A valine on a helix of the bacterial UPF0235 protein DWI50_01555 lies in the site covered by this 116-residue nanobody, with a histidine beside it and loops bearing acidic residues around it.

Target sequence: MGRKPSARTGHRPPDQSLGCELAVFAVPRSSRTEVAGMHGDALRVRLAAPPVEGAANDALRRFVADQLGIPISDVVVISGATGRRKRLSVSGMDHVSAMSRLLPETDA

Starting nanobody: QVQLQESGGGLVQAGGSLRLSCAASGNTSGLSFMGWYRQAPGKEREFVAGIKSTYANYADSVKGRFTISRDNAKNTVYLQMNSLKPEDTAVYYCAAYDRALNETYWGQGTQVTVSS

Structure prediction before any mutation:
């Protein structure tokens, strides 16, 4: 099931890959799950989850999948499973779309 | 439909600077995230810098050297590239996401070549 936009944009895309990687800085034990701006080069994501790797990783994957409108199986923690800095692999969505949907609409 | 036009590429010596521009035209009212991506010969496209509202973010390899900014009145995004290295040599592409159409748009690219 391709989400490739090449036929719709009329432009030749630079890469045909249907996925991206996201850098995330996870903040567990929060009152709500949300993107709270940037932490360095990473998306700062607050998680309403305990600070244990399985629970935090599951909460992060669920949140990202929900925000992007994709299955949880398409969001994989590929590094940093035990730390706060994590990298996620996202299938079926390009980086431009993912960042647009994850970043807050307003600064306030 | 949205069209993106990059400009400002060229040949520069290592340590030099370039400023890239990406002007969006057409029905731009739905544009949200805009960013710069680059592809060197034989390598996959990689993220360089992006901006939505005031949220700017950068790849680790360019942090501290590159600055992204946006002029919403002109629907133009800029990439100021300082302290350029040969490793920055690539075709640089502008990309933008239209939230209303749920579509990604790409420019045609501009070549940046950094000689040692």
């Amino acid at each position: 099931m391709g989400r490739k936009p090449s036929a719709r944009t009329g432009h030749r895309p630079p890469d045909q890959s249907l996925g991206c990687e996201l850098a995330v800085f996870a903040v567990p034990r929060s009152s709500r799950t949300e993107v709270a701006g940037m932490h360095g080069d990473a998306l700062r994501v607050r998680l309403a989850a305990p600070p244990v790797e399985g629970a935090a990783n599951d909460a992060l994957r669920r949140f990202v999948a929900d925000q992007l409108g994709i299955p949880i199986s398409d969001v994989v923690v590929i590094s940093g499973a035990t730390g706060r800095r994590k990298r996620l692999s996202v299938s079926g969505m390009d980086h431009v779309s993912a960042m647009s949907r994850l970043l807050p609409e307003t600064d306030a | 439909q949205v069209q993106l036009q990059e400009s400002g590429g060229g040949l520069v010596q290592a340590g030099g600077s370039l400023r890239l521009s990406c002007a969006a035209s057409g029905n731009t009212s739905g544009l949200s995230f805009m960013g710069w991506y680059r592809q060197a010969p034989g390598k996959e496209r990689e993220f360089v810098a992006g901006i939505k509202s005031t949220y700017a973010n950068y790849a680790d390899s360019v942090k501290g050297r590159f600055t992204i900014s946006r002029d919403n009145a002109k629907n133009t995004v800029y990439l100021q590239m300082n302290s350029l290295k040969p490793e920055d040599t690539a075709v640089y592409y502008c990309a933008a996401y239209d939230r209303a159409l749920n579509e990604t748009y790409w420019g045609q690219g501009t070549q940046v070549t950094v000689s040692s």

Structures and effects alike are computed rather than measured, with each effect drawn from a comparison of predicted interfaces. Numbering is sequential along each chain, not by an antibody scheme. Replacements are always in the binder, and each mutant is made from and compared with the parent, the best design so far.

With S53G/A95K/A96V/L101F, predicted binding gets far worse. In the parent, A95 of CDR3 rests against target V96, while the other three positions make little or no contact. Lysine may be too long and charged for that nonpolar spot, but the mutant cannot be placed reliably, so the cause is uncertain.

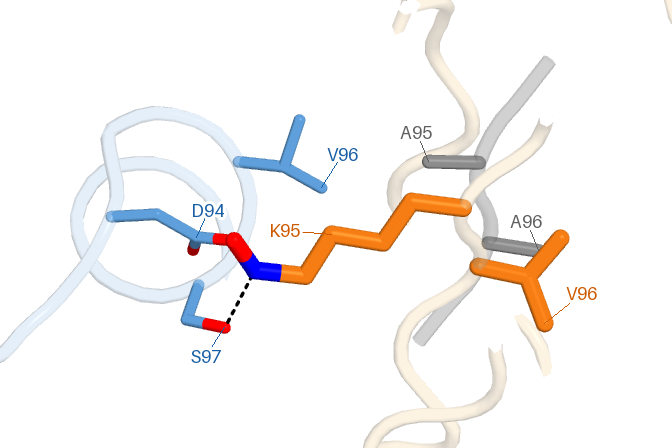
A95K/A96V near target D94, V96 and S97, with old side chains gray, new ones orange and target residues blue. These views use one predicted model apiece and draw its polar contacts as dashes; some don't hold up in repeat predictions, and the text doesn't count them.

Applied to this binder, Y58H/Y97K/R99Y is predicted to be highly detrimental. The parent's Y97 lies along target S97 and S100 and hydrogen-bonds to target R101, while its R99 forms a salt bridge with target E105. No dependable binding mode emerges, perhaps because a positive charge leaves the glutamate and another appears near the target's arginine.

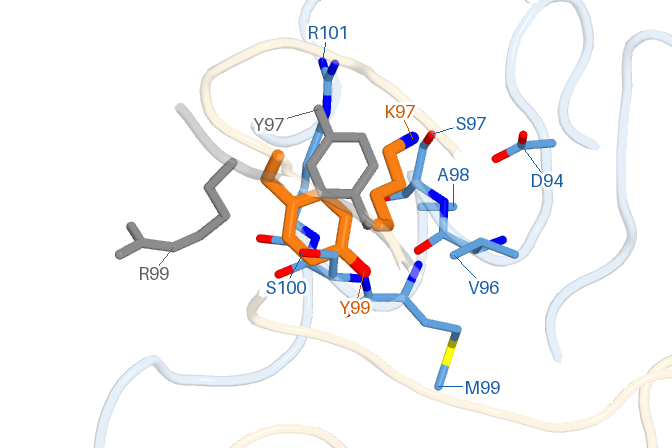
Y97K/R99Y laid onto the parent's pose, beside target S97, S100 and R101.

When S32L is introduced, the modelled complex is about as tight as before. This CDR1 position trades a hydrogen bond to target S100 for a glancing contact with target E105. New contacts elsewhere, including a bond from binder Y55 to the backbone of target M38, may compensate. The parent keeps its serine.

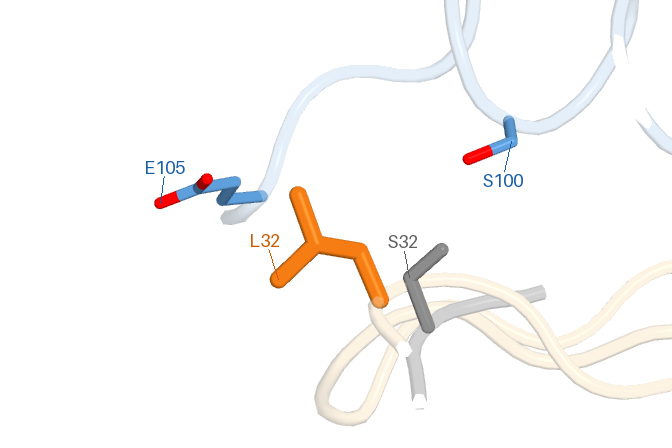
S32L with target S100 and E105.

The predicted outcome of Y97F is a gain in binding. Removing the hydroxyl costs the hydrogen bond to target R101, but the ring now lies against target V96 and R101 as well as S97 and S100. Broader packing along the helix seems to outweigh the bond in this setting. This mutant becomes the parent.

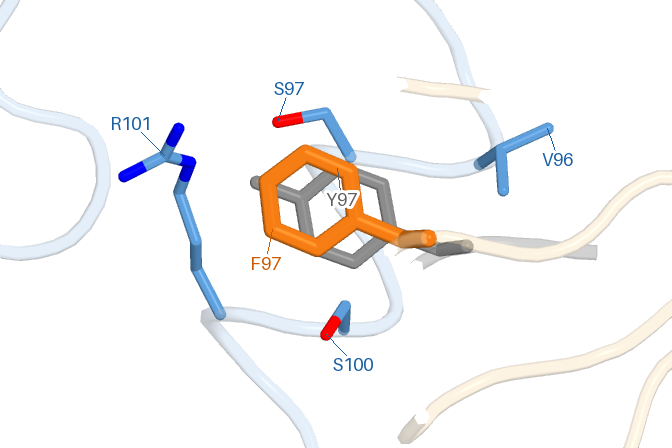
Y97F against target V96, S97, S100 and R101.

Carrying F33R/F97Y/N102D, the binder is expected to interact far more weakly than the parent. F33 of CDR1 covers a mostly nonpolar patch of target V96, M99, S100 and L103, where an arginine would probably be costly to bury. The mutant also undoes Y97F and alters binder N102, a partner of target R101, and it yields no trustworthy structure to separate these effects.

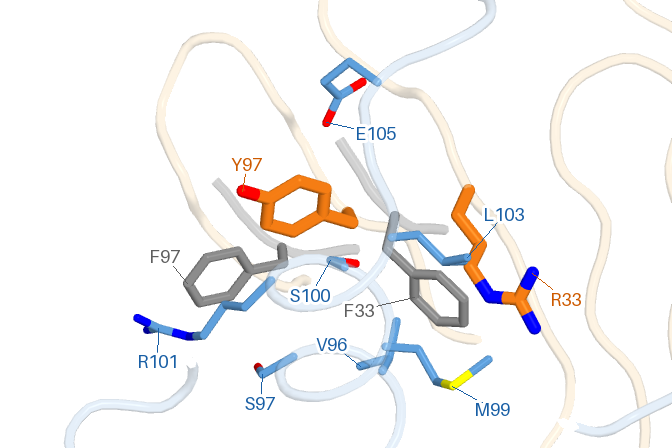
F33R/F97Y near target V96, M99, R101 and L103.

As for K52Y/Y55N/F97Y, computed binding gets much worse. In CDR2, K52 forms a salt bridge with target E105 and bonds to the backbone of target S100 and L103, whereas Y52 keeps only packing against target L103. Binder Y55 spans target G37, L103, P104, T106 and D107, but N55 finds no lasting partner. The binder shifts, and its restored bond from Y97 to target R101 apparently cannot cover the losses.

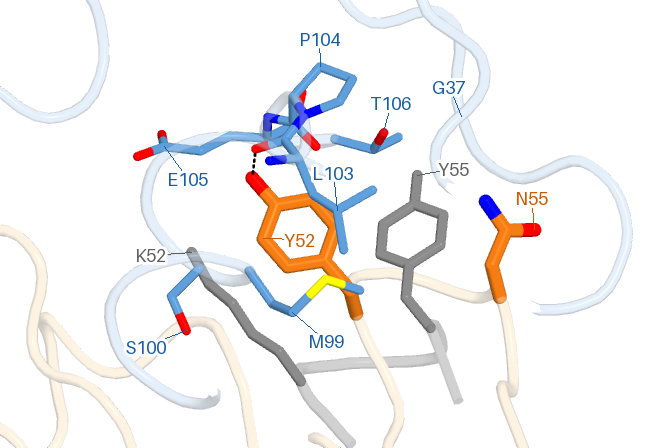
K52Y/Y55N with target G37, L103, P104 and E105.

F33W/Y55W/R99Y/Y105D is predicted to be detrimental to binding. The larger rings reach less of the target: W33 loses target L103, and W55 retains only target G37. Binder Y99 meets target S100 in place of the salt bridge to target E105, while binder position 105 stays out of contact.

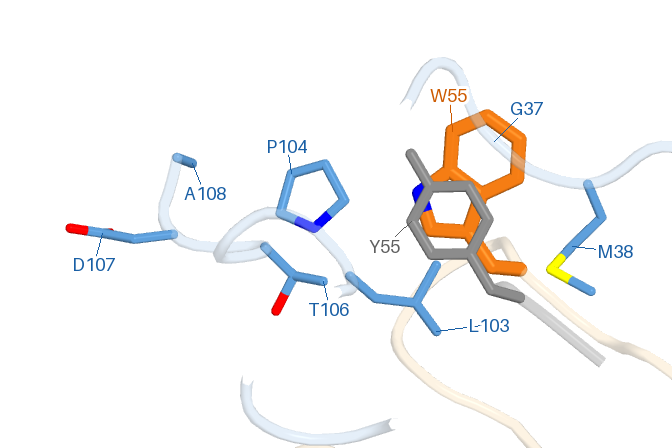
Y55W near target G37, L103, P104 and T106.

When F33Y/K52Y/Y55N is introduced, the predicted complex is tighter. The binder shifts, and its Y33 keeps the nonpolar patch while adding a hydrogen bond to target H95. Binder Y52 settles against target M38, L103, P104 and T106, bonding to the P104 backbone, and binder N55 reaches target M38 and the backbone of target G40. The same CDR2 pair fared badly alongside F33 and Y97, so its value appears to depend on context. All three replacements pass into the new parent.

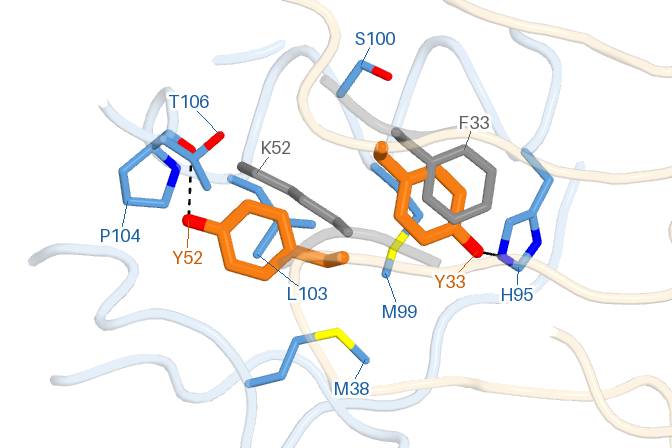
F33Y/K52Y near target M38, H95, L103 and P104, with the old binder laid onto the new pose.

The computed outcome of Y33N is a loss of binding. Asparagine bonds to target S100 but gives up the ring's contacts with target H95, V96, M99 and L103. As the binder moves, its Y52 leaves target M38 and L103 for H95 and V96, which suggests that the ring at 33 also helps hold CDR2 in place.

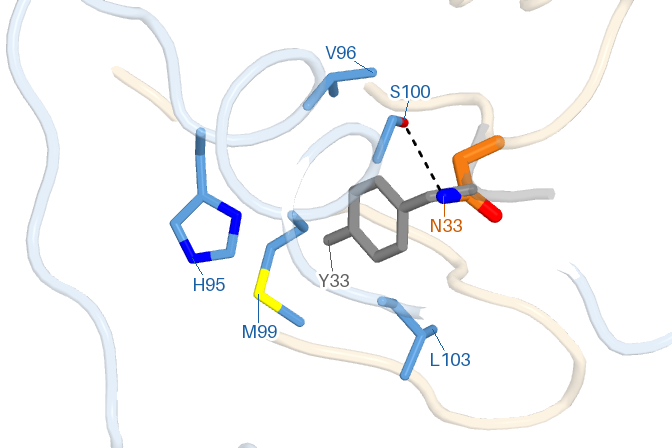
Y33N with target H95, V96, M99, S100 and L103.

Carrying Y33A, the binder forms a far weaker modelled interaction than the parent. Alanine only grazes target V96 and S100, the pose changes, and binder Y52 loses target M38 and P104. A methyl group probably leaves the patch uncovered, without even the hydrogen bond that asparagine offers.

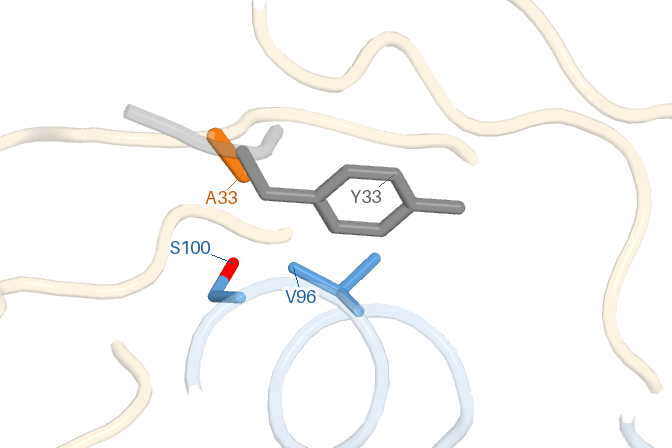
Y33A near target V96 and S100, with the old binder laid onto the new pose.

With Y33Q/Y52V/R99G, predicted binding gets far worse. The replacements remove the rings that meet target L103, along with the arginine that pairs with target E105. No credible complex results, plausibly because all three CDRs lose a contact side chain at once.

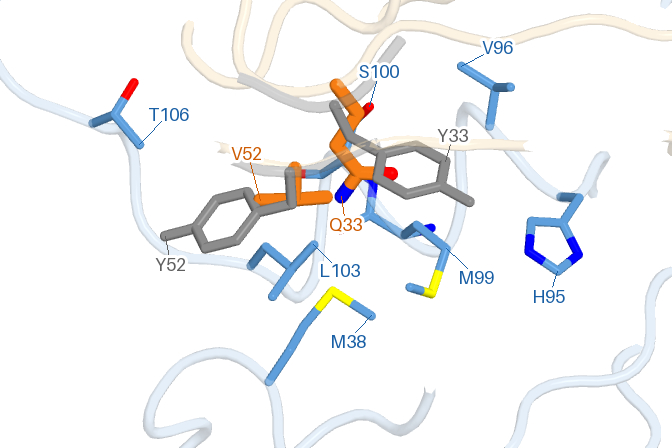
Y33Q/Y52V laid onto the parent's pose, near target M38, H95 and L103.

Applied to the parent, A95F is predicted to harm binding. Phenylalanine touches target V96 as alanine does, but binder Y33 loses its packing against target H95 and V96. The extra bulk seems to disturb a neighbouring contact without finding a new partner.

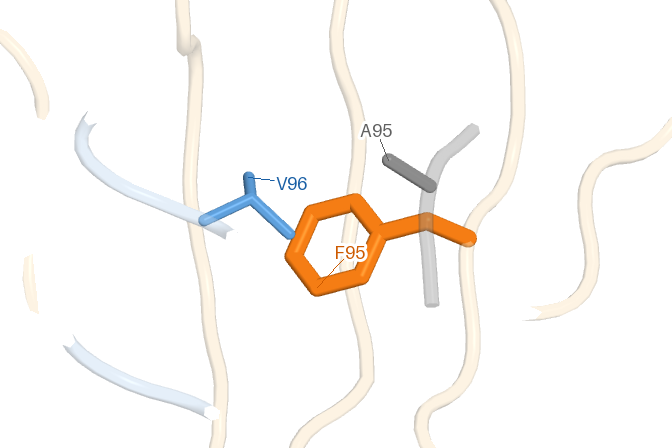
A95F beside target V96.

When S32Y/Y33H/R99Q is introduced, the modelled complex is much weaker. Binder H33 retains only target S100 from the patch, and the neutral Q99 cannot form the salt bridge to target E105. Binder Y32 leans on that glutamate instead of bonding to the backbone of target T106. In the shifted pose, binder Y52 also leaves target M38 and P104.

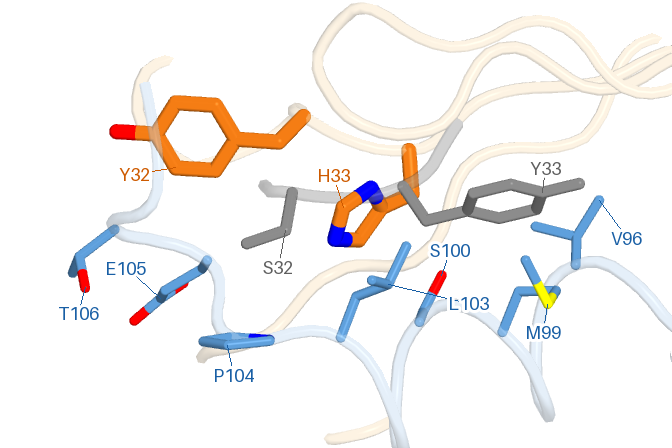
S32Y/Y33H with target S100, E105 and T106.

The expected outcome of L31I/S32N/Y33L is a large loss of binding. Leucine keeps position 33 hydrophobic but lacks the flat ring and the hydroxyl suited to target H95. That reading fits the single replacements at 33, though with two neighbours changed and no reliable pose it remains tentative.

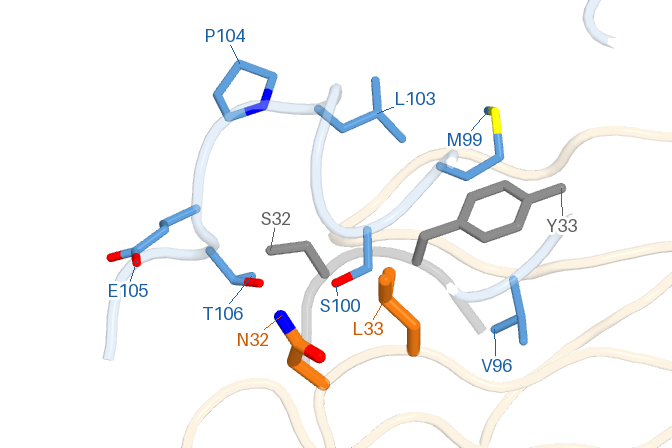
S32N/Y33L near target V96, M99, L103 and T106.

Carrying Y52R, the binder is predicted to hold the target more weakly than the parent does. Arginine bonds to the backbone of target L103 and P104, but loses tyrosine's packing against target M38, P104 and T106. The binder shifts and its Y33 lets go of target H95. Although the starting design has lysine here, this parent's arrangement seems better served by a ring.

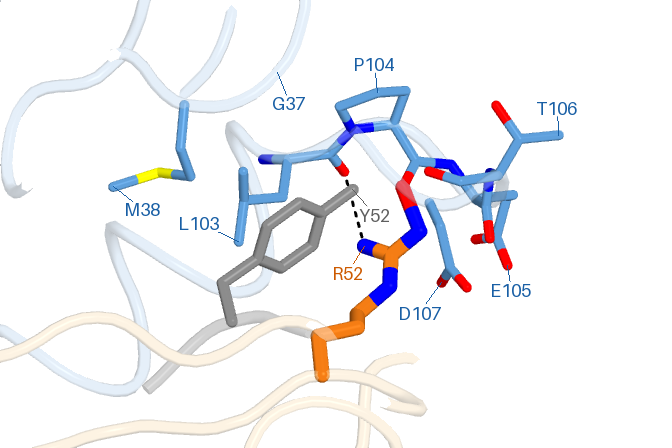
Y52R with target M38, L103, P104 and T106.

When it comes to L31I/S32L/N55G/F97Y, computed binding gets worse. Binder L32 touches target E105 but loses the bond to the backbone of target T106. Binder G55 scarcely reaches target M38 and no longer bonds to target G40. Binder Y97 regains its bond to target R101, yet the pose moves and binder A95 parts from target V96.

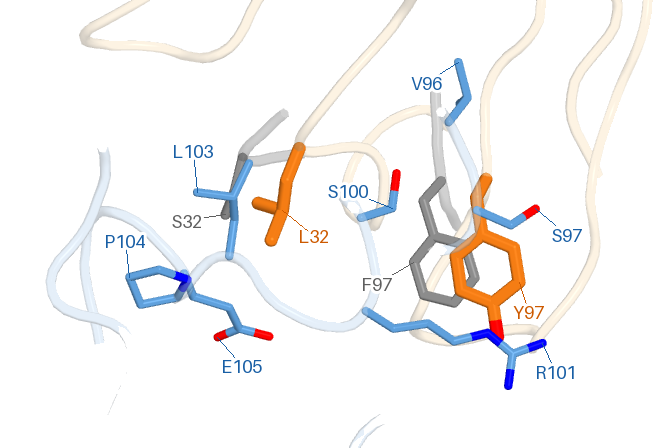
S32L/F97Y near target S97, S100, R101 and E105.

S32Y/N57L/F97V is predicted to be detrimental. Binder Y32 gains backbone bonds to target P104 and E105, but the smaller V97 reaches only S100 on the target helix. Binder L57 adds packing against target M38 while giving up asparagine's bond to target H95, which binder Y33 also loses as the pose shifts. The losses on the helix may outweigh the gains elsewhere.

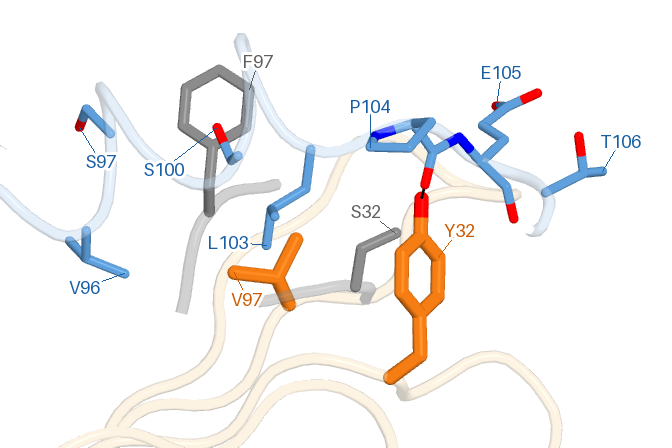
S32Y/F97V with target S97, S100, P104 and E105.

When L31F/F97Y/R99H/T104S is introduced, the predicted complex is tighter. Binder H99 lies against target S100 and E105, exchanging the salt bridge for a hydrogen bond. Binder Y97 keeps the helix packing, S104 keeps the bond to target D94, and F31 makes no persistent contact. Elsewhere, binder S32 adds a bond to target T106, and framework Y37 takes over the bond to target H95 from Y33. These exchanges do not clearly explain the gain, and no single replacement can be credited. All four are kept.

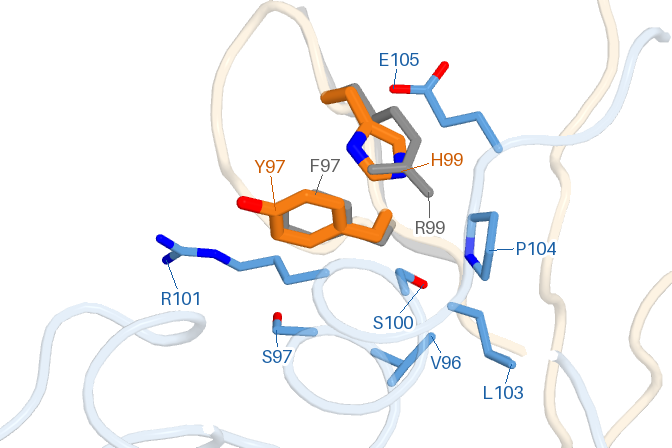
F97Y/R99H near target S97, S100, R101 and E105.

This last mutant is the best design overall and is predicted to bind far better than the start, with a confidently modelled interface. It carries L31F/F33Y/K52Y/Y55N/R99H/T104S, position 97 having returned to tyrosine.

Final nanobody: QVQLQESGGGLVQAGGSLRLSCAASGNTSGFSYMGWYRQAPGKEREFVAGIYSTNANYADSVKGRFTISRDNAKNTVYLQMNSLKPEDTAVYYCAAYDHALNESYWGQGTQVTVSS

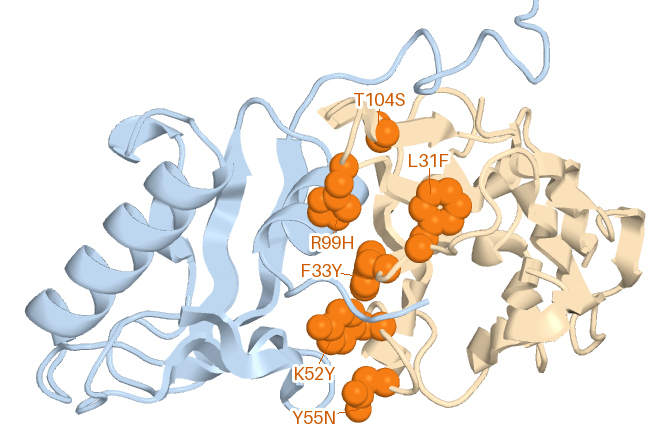
The whole final complex, with the target pale blue, the binder pale orange and side chains that differ from the start as orange spheres.

Against this target, the predictions favor aromatic rings spread over the helix and its neighbouring loop. Tyrosine at binder position 33 covers target H95, M99 and L103, and tyrosine at 52, in the company of Y33 and N55, links target M38 to L103, P104 and T106. Position 97 suits phenylalanine or tyrosine, depending on the rest of the design, along target S97, S100 and R101. Target V96 is best met by a small residue at binder position 95, with framework Y37 and W106 alongside.

Around this core, the favored designs place polar side chains: S32 at target T106, histidine or arginine at 99 for target E105, serine or threonine at 104 for target D94, and framework K63 at target D41. The predictions argue against small or nonaromatic residues at 33, bulk at 95, arginine in place of Y52, and removing several contact side chains together.